Nanobody variants against the IS66 transposase

The target was the bacterial transposase IS66: MRHRYLRPSWDLPEIYLYRQPVDFRKQANGLALIVEQELGHSPFSGALYAFTNRQRNKIKCLMWEDNGFVLYYKSLAEEKFKWPGPSDELMPLNGEQINWLLDGYDITLLQGHKTLHYESVG

The starting nanobody, numbered sequentially along its chain, was: EVQLVESGGGLVQPGGSLTLSCAASGFTFSSYAMAWYRQAPGKKRELVAGVSTGGFRIYMDSVKGRFTISRDNAKNSVYLQMNSLRAEDTAVYYCAAKDTRSRSPYFDYWGQGTLVTVSS

This is the structural model for those sequences.
């Protein structure tokens, strides 16, 4: 596996994916308002919140960290993120899943197959 | 027992000013992020302003430049200075507290609210 230097940590304890597209003119304050307005979460919770634009070619991840917001922003050159379909339901992720999403995988298919395999064996 | 007690609400004319106060007790105030919410009749409760443990502040777009949130850890209090009030600011205003050491993403405590009415 190639080493990735600019990635969310694999062991982040709280990660949430927002299932609706957002206006990417929004920056940290605007995204923090979405965290509260749409999810009912404190913007200062310390969790990582992942957002995509309507075209699905950009991702912003917002996290409050001690003394400020961290905003992770990646723009794909030619492809789209395989974002889970729209839903009012909040989607929790782990560090492995957010990194798979950033690599371009469909995390709904990958998570389902992996989970079933482990439970079958175990 | 945890308490958040809001005060300072009242009737004010458009363009006027009010200062809301929230006195907190029963928890380590300096470890909590604090926020003001409001709820107008028939509308969802909405975040007005928030302040982190270190004093970083956020505001909803419609109040930015008019409202200022502040905290005083020595007095276990959070304040909302409201200037240039408009009719659409009429609502019950609630104080909320979030334990920044907890993994839960939800606000832990809520006050009972104080009514602000902006009308001529």
């Amino acid at each position: 596996m190639r080493h990735r230097y600019l990635r969310p940590s694999w062991d982040l304890p709280e990660i949430y994916l927002y299932r609706q597209p957002v206006d990417f003119r929004k920056q940290a304050n605007g995204l923090a308002l979405i965290v509260e307005q749409e999810l009912g979460h404190s913007p200062f919770s310390g969790a990582l919140y992942a957002f995509t634009n309507r075209q699905r070619n950009k991702i912003k991840c917002l996290m409050w960290e001690d003394n400020g917001f961290v905003l992770y922003y990646k723009s794909l050159a030619e492809e789209k993120f395989k974002w889970p379909g729209p839903s009012d339901e909040l989607m929790p992720l782990n560090g492995e899943q957010i990194n798979w999403l950033l690599d371009g995988y469909d995390i709904t298919l990958l998570q389902g197959h992996k989970t079933l395999h482990y439970e079958s064996v175990g | 027992e945890v308490q958040l007690v809001e005060s300072g609400g009242g009737l004010v004319q458009p363009g006027g000013s009010l200062t809301l106060s929230c006195a907190a007790s029963g928890f380590t105030f300096s470890s909590y992020a604090m926020a003001w919410y409001r709820q107008a009749p028939g509308k969802k409760r909405e975040l007005v302003a928030g302040v982190s443990t270190g004093g970083f502040r956020i505001y909803m777009d419609s109040v930015k430049g008019r409202f200022t949130i502040s905290r005083d850890n020595a007095k276990n209090s959070v304040y909302l200075q409201m200037n240039s009030l408009r009719a659409e600011d009429t609502a019950v205003y609630y104080c909320a507290a979030k334990d920044t050491r907890s993994r839960s993403p939800y606000f832990d405590y809520w006050g009972q609210g104080t009514l602000v009415t902006v009308s001529s």

All structures and binding effects described here, however plausible, were computed rather than measured.

Variant 1. The binder with A33→F was predicted to underperform the starting design, which served as the first template. In CDR1, the small alanine had rested against target F44. The phenylalanine version could not be placed reliably on the target, so no contacts explained the loss, and the template was kept.

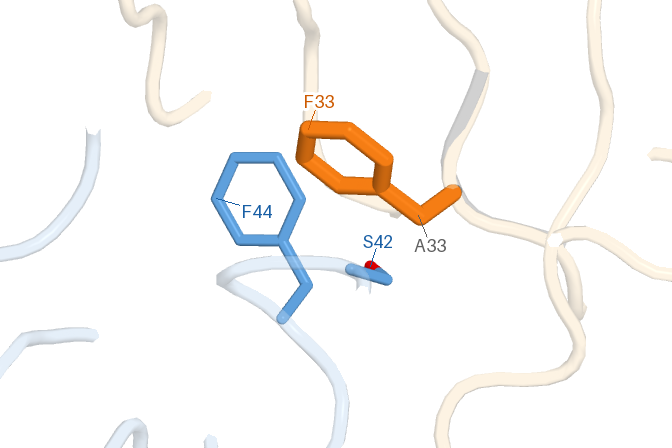
A33→F laid onto the earlier design's pose near target S42 and F44, with the old side chain gray, the new one orange and target residues blue. These views use one predicted model apiece and draw its polar contacts as dashes; only those that persist from model to model count as bonds in the text.

Variant 2. Computed against the template, A33→Y with R103→H was negative for binding. Binder A33 had touched target F44, and R103 in CDR3 had touched target P13. No dependable complex emerged, and neither substitution could be blamed separately.

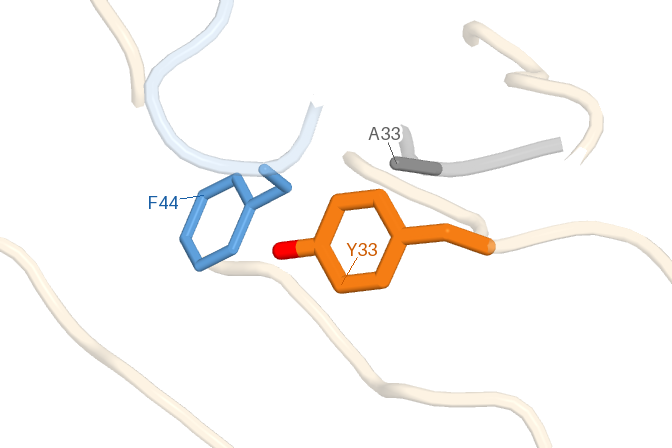
A33→Y beside target F44.

Variant 3. Binding-wise, the F107→W variant was predicted to be greatly improved. Both rings at this CDR3 position lay against S42 in a target loop. The broader indole may have covered that loop more fully, although the unchanged contact did not explain so large a gain. This variant became the template.

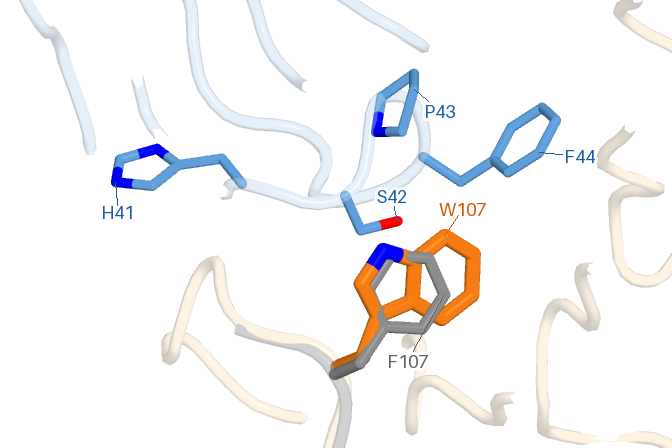
F107→W with target H41, S42, P43 and F44.

Variant 4. The modelled outcome of P105→V for engagement of the target was essentially no change. Valine preserved the CDR3 proline's contact with target H41 and its backbone hydrogen bond to S42, and also reached target Y16 and S45. Binder L47 gained a backbone hydrogen bond to target E36, and binder W107 met target F44. These additions brought no evident benefit, and proline stayed.

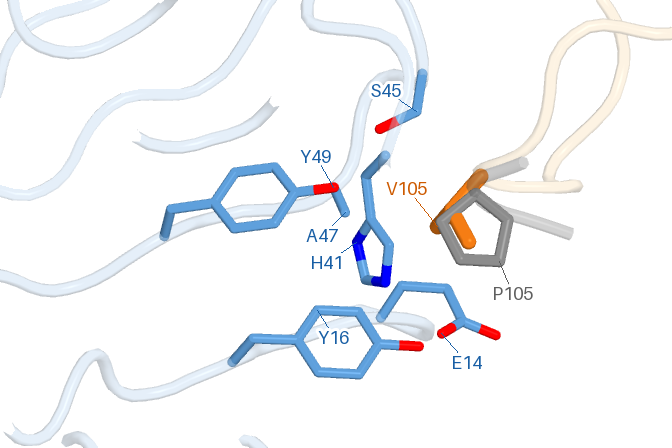
P105→V with target Y16, H41 and S45.

Variant 5. Given S52→K and F56→L, binding was expected to be sharply diminished. In the template these CDR2 residues met an aromatic patch, S52 touching target F44 and W64, and F56 touching target W64 and F69. The variant had no trustworthy binding geometry. A long, charged lysine may have suited the patch poorly, or the phenyl ring may have been missed.

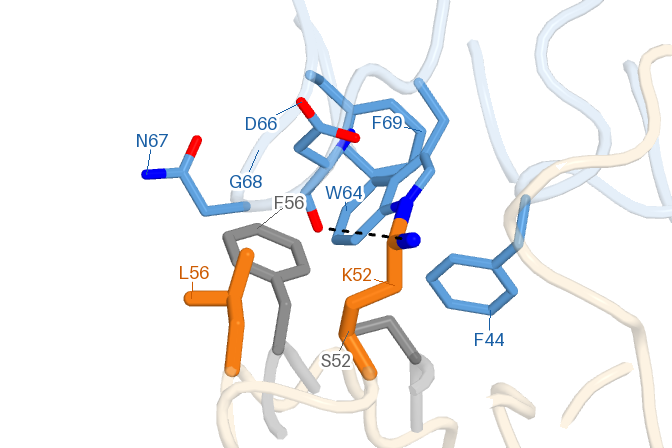
S52→K and F56→L with target F44, W64 and F69.

Variant 6. Scoring Y106→V with W107→Y suggested roughly unchanged binding. Binder Y106 had leaned on target H41, which valine only grazed. The new Y107 retained target S42 and added both packing and a hydrogen bond with target E36. Binder F56 gained target F44, while binder Y37 and K98 lost their packing against target E36 and S45, respectively. Gains and losses may have cancelled, and neither substitution was carried forward.

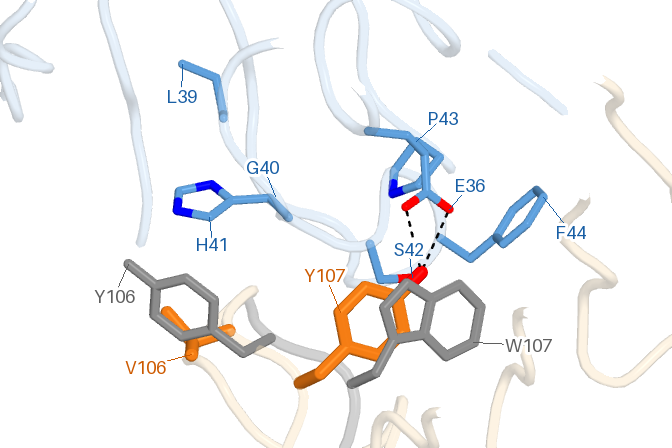
Y106→V and W107→Y with target E36, H41 and S42.

Variant 7. The binder with G50→L was predicted to bind less well than the template. This CDR2 glycine had scarcely reached target F44, whereas leucine pressed against P43 and F44. Binder F56 also gained target F44, and binder I58 gained target L33. The added contacts did not account for the decline, though fitting a side chain into this space may have caused strain.

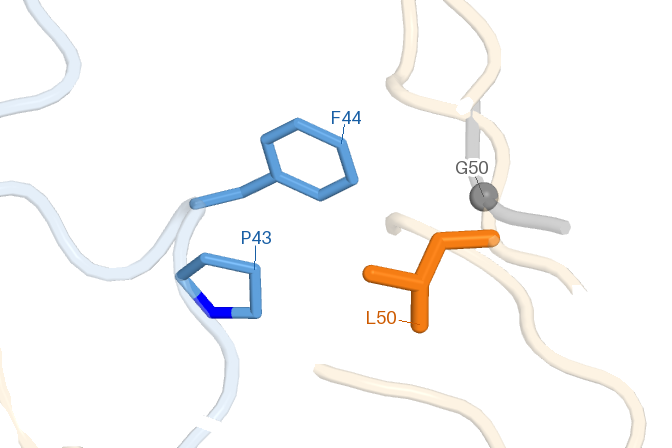
G50→L with target P43 and F44.

Variant 8. Compared with the template, R103→M was computed to be negative for binding. Arginine had lain against target P13 and E14, and methionine kept only P13. Methionine is long and flexible but uncharged, which suggested that a positive charge near the acidic E14 had been useful.

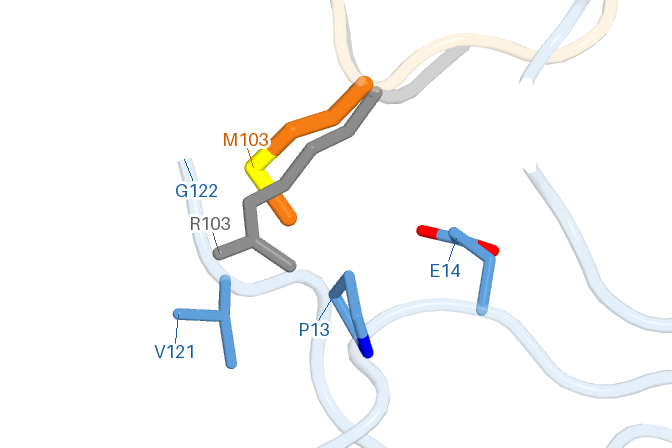
R103→M with target P13 and E14.

Variant 9. In predicted binding, the P105→Y variant was severely impaired. Proline had sat against target H41 while its backbone bonded to that of target S42. With tyrosine, no convincing placement was found. Since valine had been tolerated, the likelier problem was the bulk of the aromatic ring rather than the loss of proline.

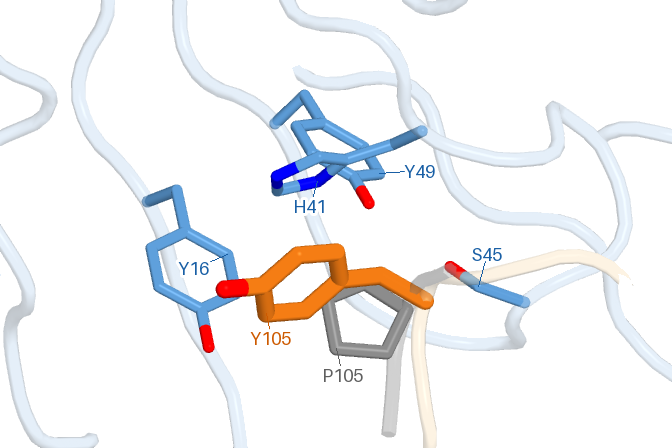
P105→Y with target Y16, H41, S45 and Y49.

Variant 10. The predicted outcome of R103→W for engagement of the target was a loss. Like methionine, tryptophan held on to target P13 but gave up E14. A large ring apparently could not replace arginine's reach and charge, and the template stood.

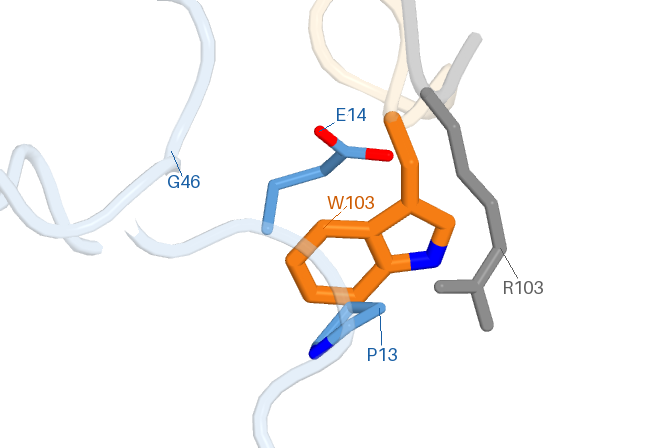
R103→W with target P13, E14 and G46.

Variant 11. Given A33→F on the template now carrying W107, binding was expected to be improved. Alanine had touched only target F44, while phenylalanine spanned F44 and W64, plausibly a good match of ring against rings. Binder L47 gained target P43, binder W107 gained target F44, and binder I58 exchanged target F44 for L33. The same substitution had been unfavorable in variant 1, so its benefit seemed to depend on W107, the only difference between the backgrounds. This variant became the template.

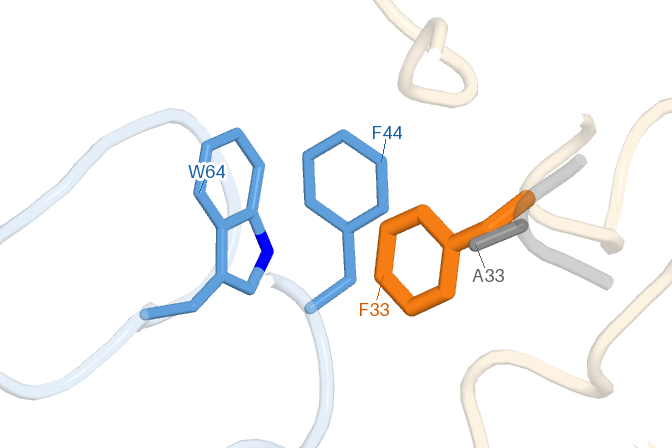
A33→F with target F44 and W64.

Variant 12. Scoring G50→D suggested much poorer binding. Glycine had made only glancing contact with target F44, and the aspartate variant could not be positioned with confidence. Burying a carboxylate beside that nonpolar ring would probably be costly. Together with the leucine result, this pointed to a position best left without a side chain.

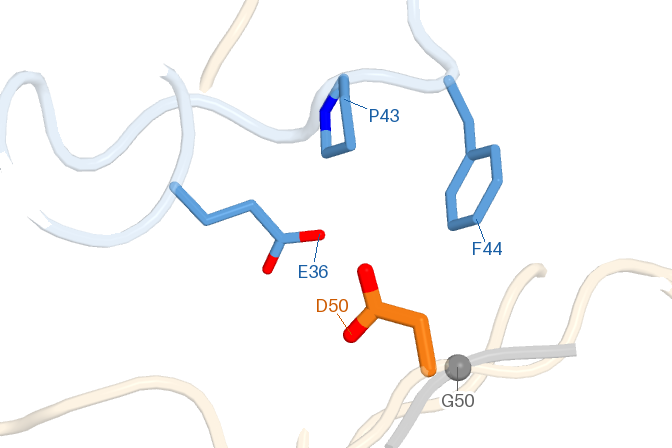
G50→D with target E36, P43 and F44.

Variant 13. The binder with R103→D was predicted to fall far short of the template. Arginine touched only target P13 in this template, and the variant gave no reliable complex for comparison. Repulsion from the neighboring target E14 was a reasonable inference, consistent with the milder losses for the uncharged methionine and tryptophan.

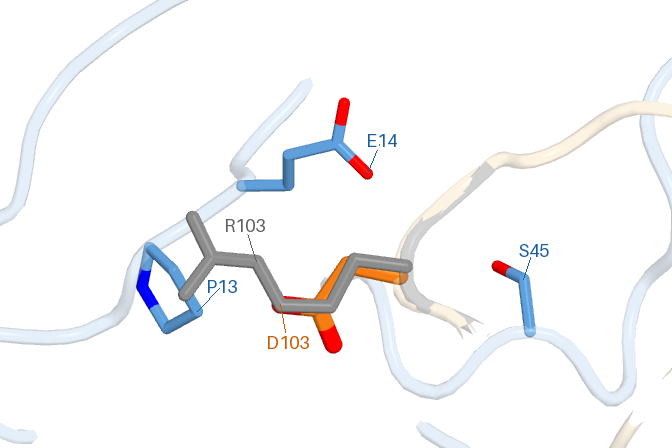
R103→D with target P13, E14 and S45.

Variant 14. Computed against the template, Y106→L was negative for binding. Tyrosine had rested on target H41, whereas leucine merely brushed G40 and H41. Binder S52 also lost target F44, and binder I58 lost target L33. A flat ring probably suited the histidine better. Valine had loosened the same contact in variant 6, where the accompanying substitution may have compensated.

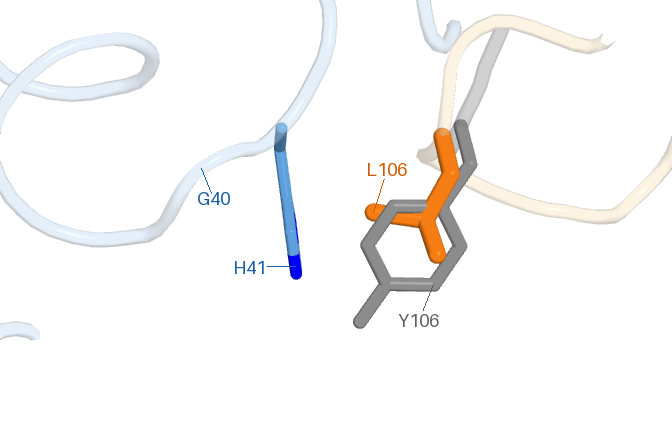
Y106→L with target G40 and H41.

Variant 15. Binding-wise, the variant with I58→L and P105→V was modelled as improved. In CDR2, isoleucine had touched target L33, and the differently branched leucine added N29 on the same helix and P43 in the loop. Valine again added target Y16 and S45 while preserving the H41 contact and the backbone bond to S42. Target F44 gained binder F56 and lost binder S52. Valine's neutral result in variant 4 hinted that leucine mattered, but the template had since changed, so the credit could not be divided. Both substitutions entered the template.

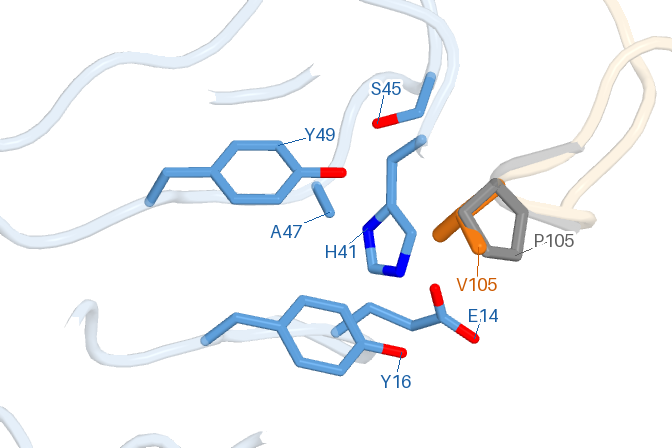
P105→V with target Y16, H41 and S45.

Variant 16. The computed outcome of S52→Y with L58→I for engagement of the target was a large loss. Binder S52 had adjoined target W64, and L58 had bridged target N29, L33 and P43. The variant's placement was too uncertain to interpret. Tyrosine may have crowded the aromatic patch, as lysine may have in variant 5, but neither was tested alone.

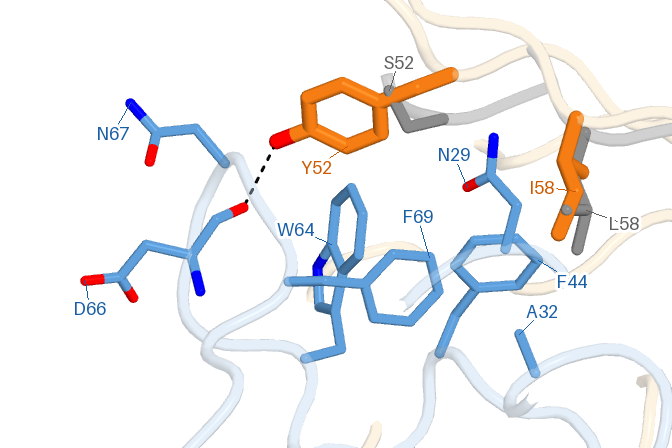
S52→Y and L58→I with target N29, F44, W64 and F69.

Variant 17. Given F33→L and Y59→H, binding was expected to be greatly diminished. Leucine still reached target F44 and W64, while CDR2 position 59 traded a faint contact with target L33 for one with N29. Nearby packing was rearranged: binder L47 moved from target E36 to F44, binder F56 moved from target F44 to N67, binder S52 lost target W64, and binder L58 gained target F69. Removing the ring may have unsettled the aromatic cluster, though a role for the histidine could not be excluded.

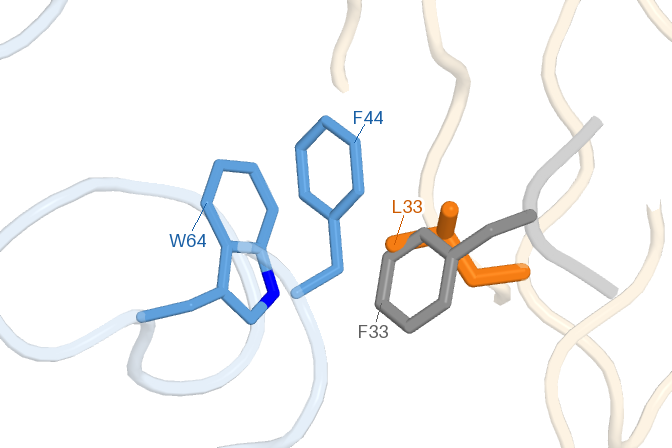
F33→L with target F44 and W64.

Variant 18. Scoring F56→S with V105→L suggested far poorer binding. Serine gave up the phenylalanine's contacts with target F44, W64 and F69 and touched N67 instead. Leucine retained target Y16, H41 and the backbone bond to S42, but lost S45. The binder shifted on the target, losing the hydrogen bond from its K44 to the backbone of target Q37, and the packing of its L47 and S52 against target E36 and W64. Binder L47, L58 and Y106 picked up target F44, W64 and G40, respectively. Loss of the phenyl ring was a plausible cause, but it was not isolated, and the template was kept.

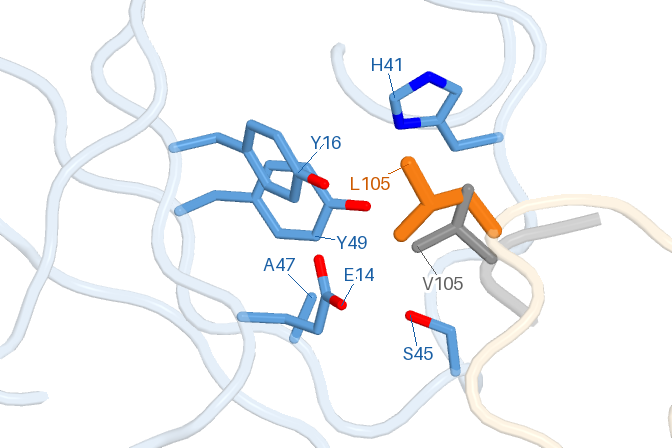
V105→L with target Y16, H41 and S45.

The best design overall was variant 15, which carried A33→F, I58→L, P105→V and F107→W. It was predicted to bind far better than the starting design, with moderate confidence in its modelled interface.

Its sequence was: EVQLVESGGGLVQPGGSLTLSCAASGFTFSSYFMAWYRQAPGKKRELVAGVSTGGFRLYMDSVKGRFTISRDNAKNSVYLQMNSLRAEDTAVYYCAAKDTRSRSVYWDYWGQGTLVTVSS

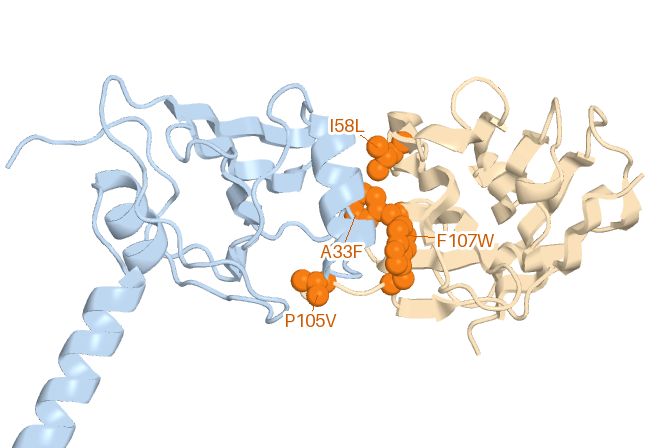
The whole final complex, with the target pale blue, the binder pale orange and the side chains that differ from the start as orange spheres.

Taken together, the predictions favored a binder that met the target's aromatic patch of F44, W64 and F69 with rings of its own, F33 and F56, while its L58 linked the target helix to P43. Along the target loop from H41 to S45, they favored tryptophan at binder position 107, the clearest single gain and apparently a condition for F33 to help. They also favored tyrosine at 106 and a compact valine or proline at 105 that preserved the backbone bond to target S42. Binder K98 supported the same loop, and framework residues Y37, K44 and L47 supplied hydrogen bonds to target E36 and Q37.

The predictions argued against replacing binder G50 with leucine or aspartate, placing a large ring at 105, or exchanging R103 for a neutral or, especially, an acidic residue. On the weaker evidence of paired substitutions, they also favored keeping position 52 small and positions 33 and 56 aromatic.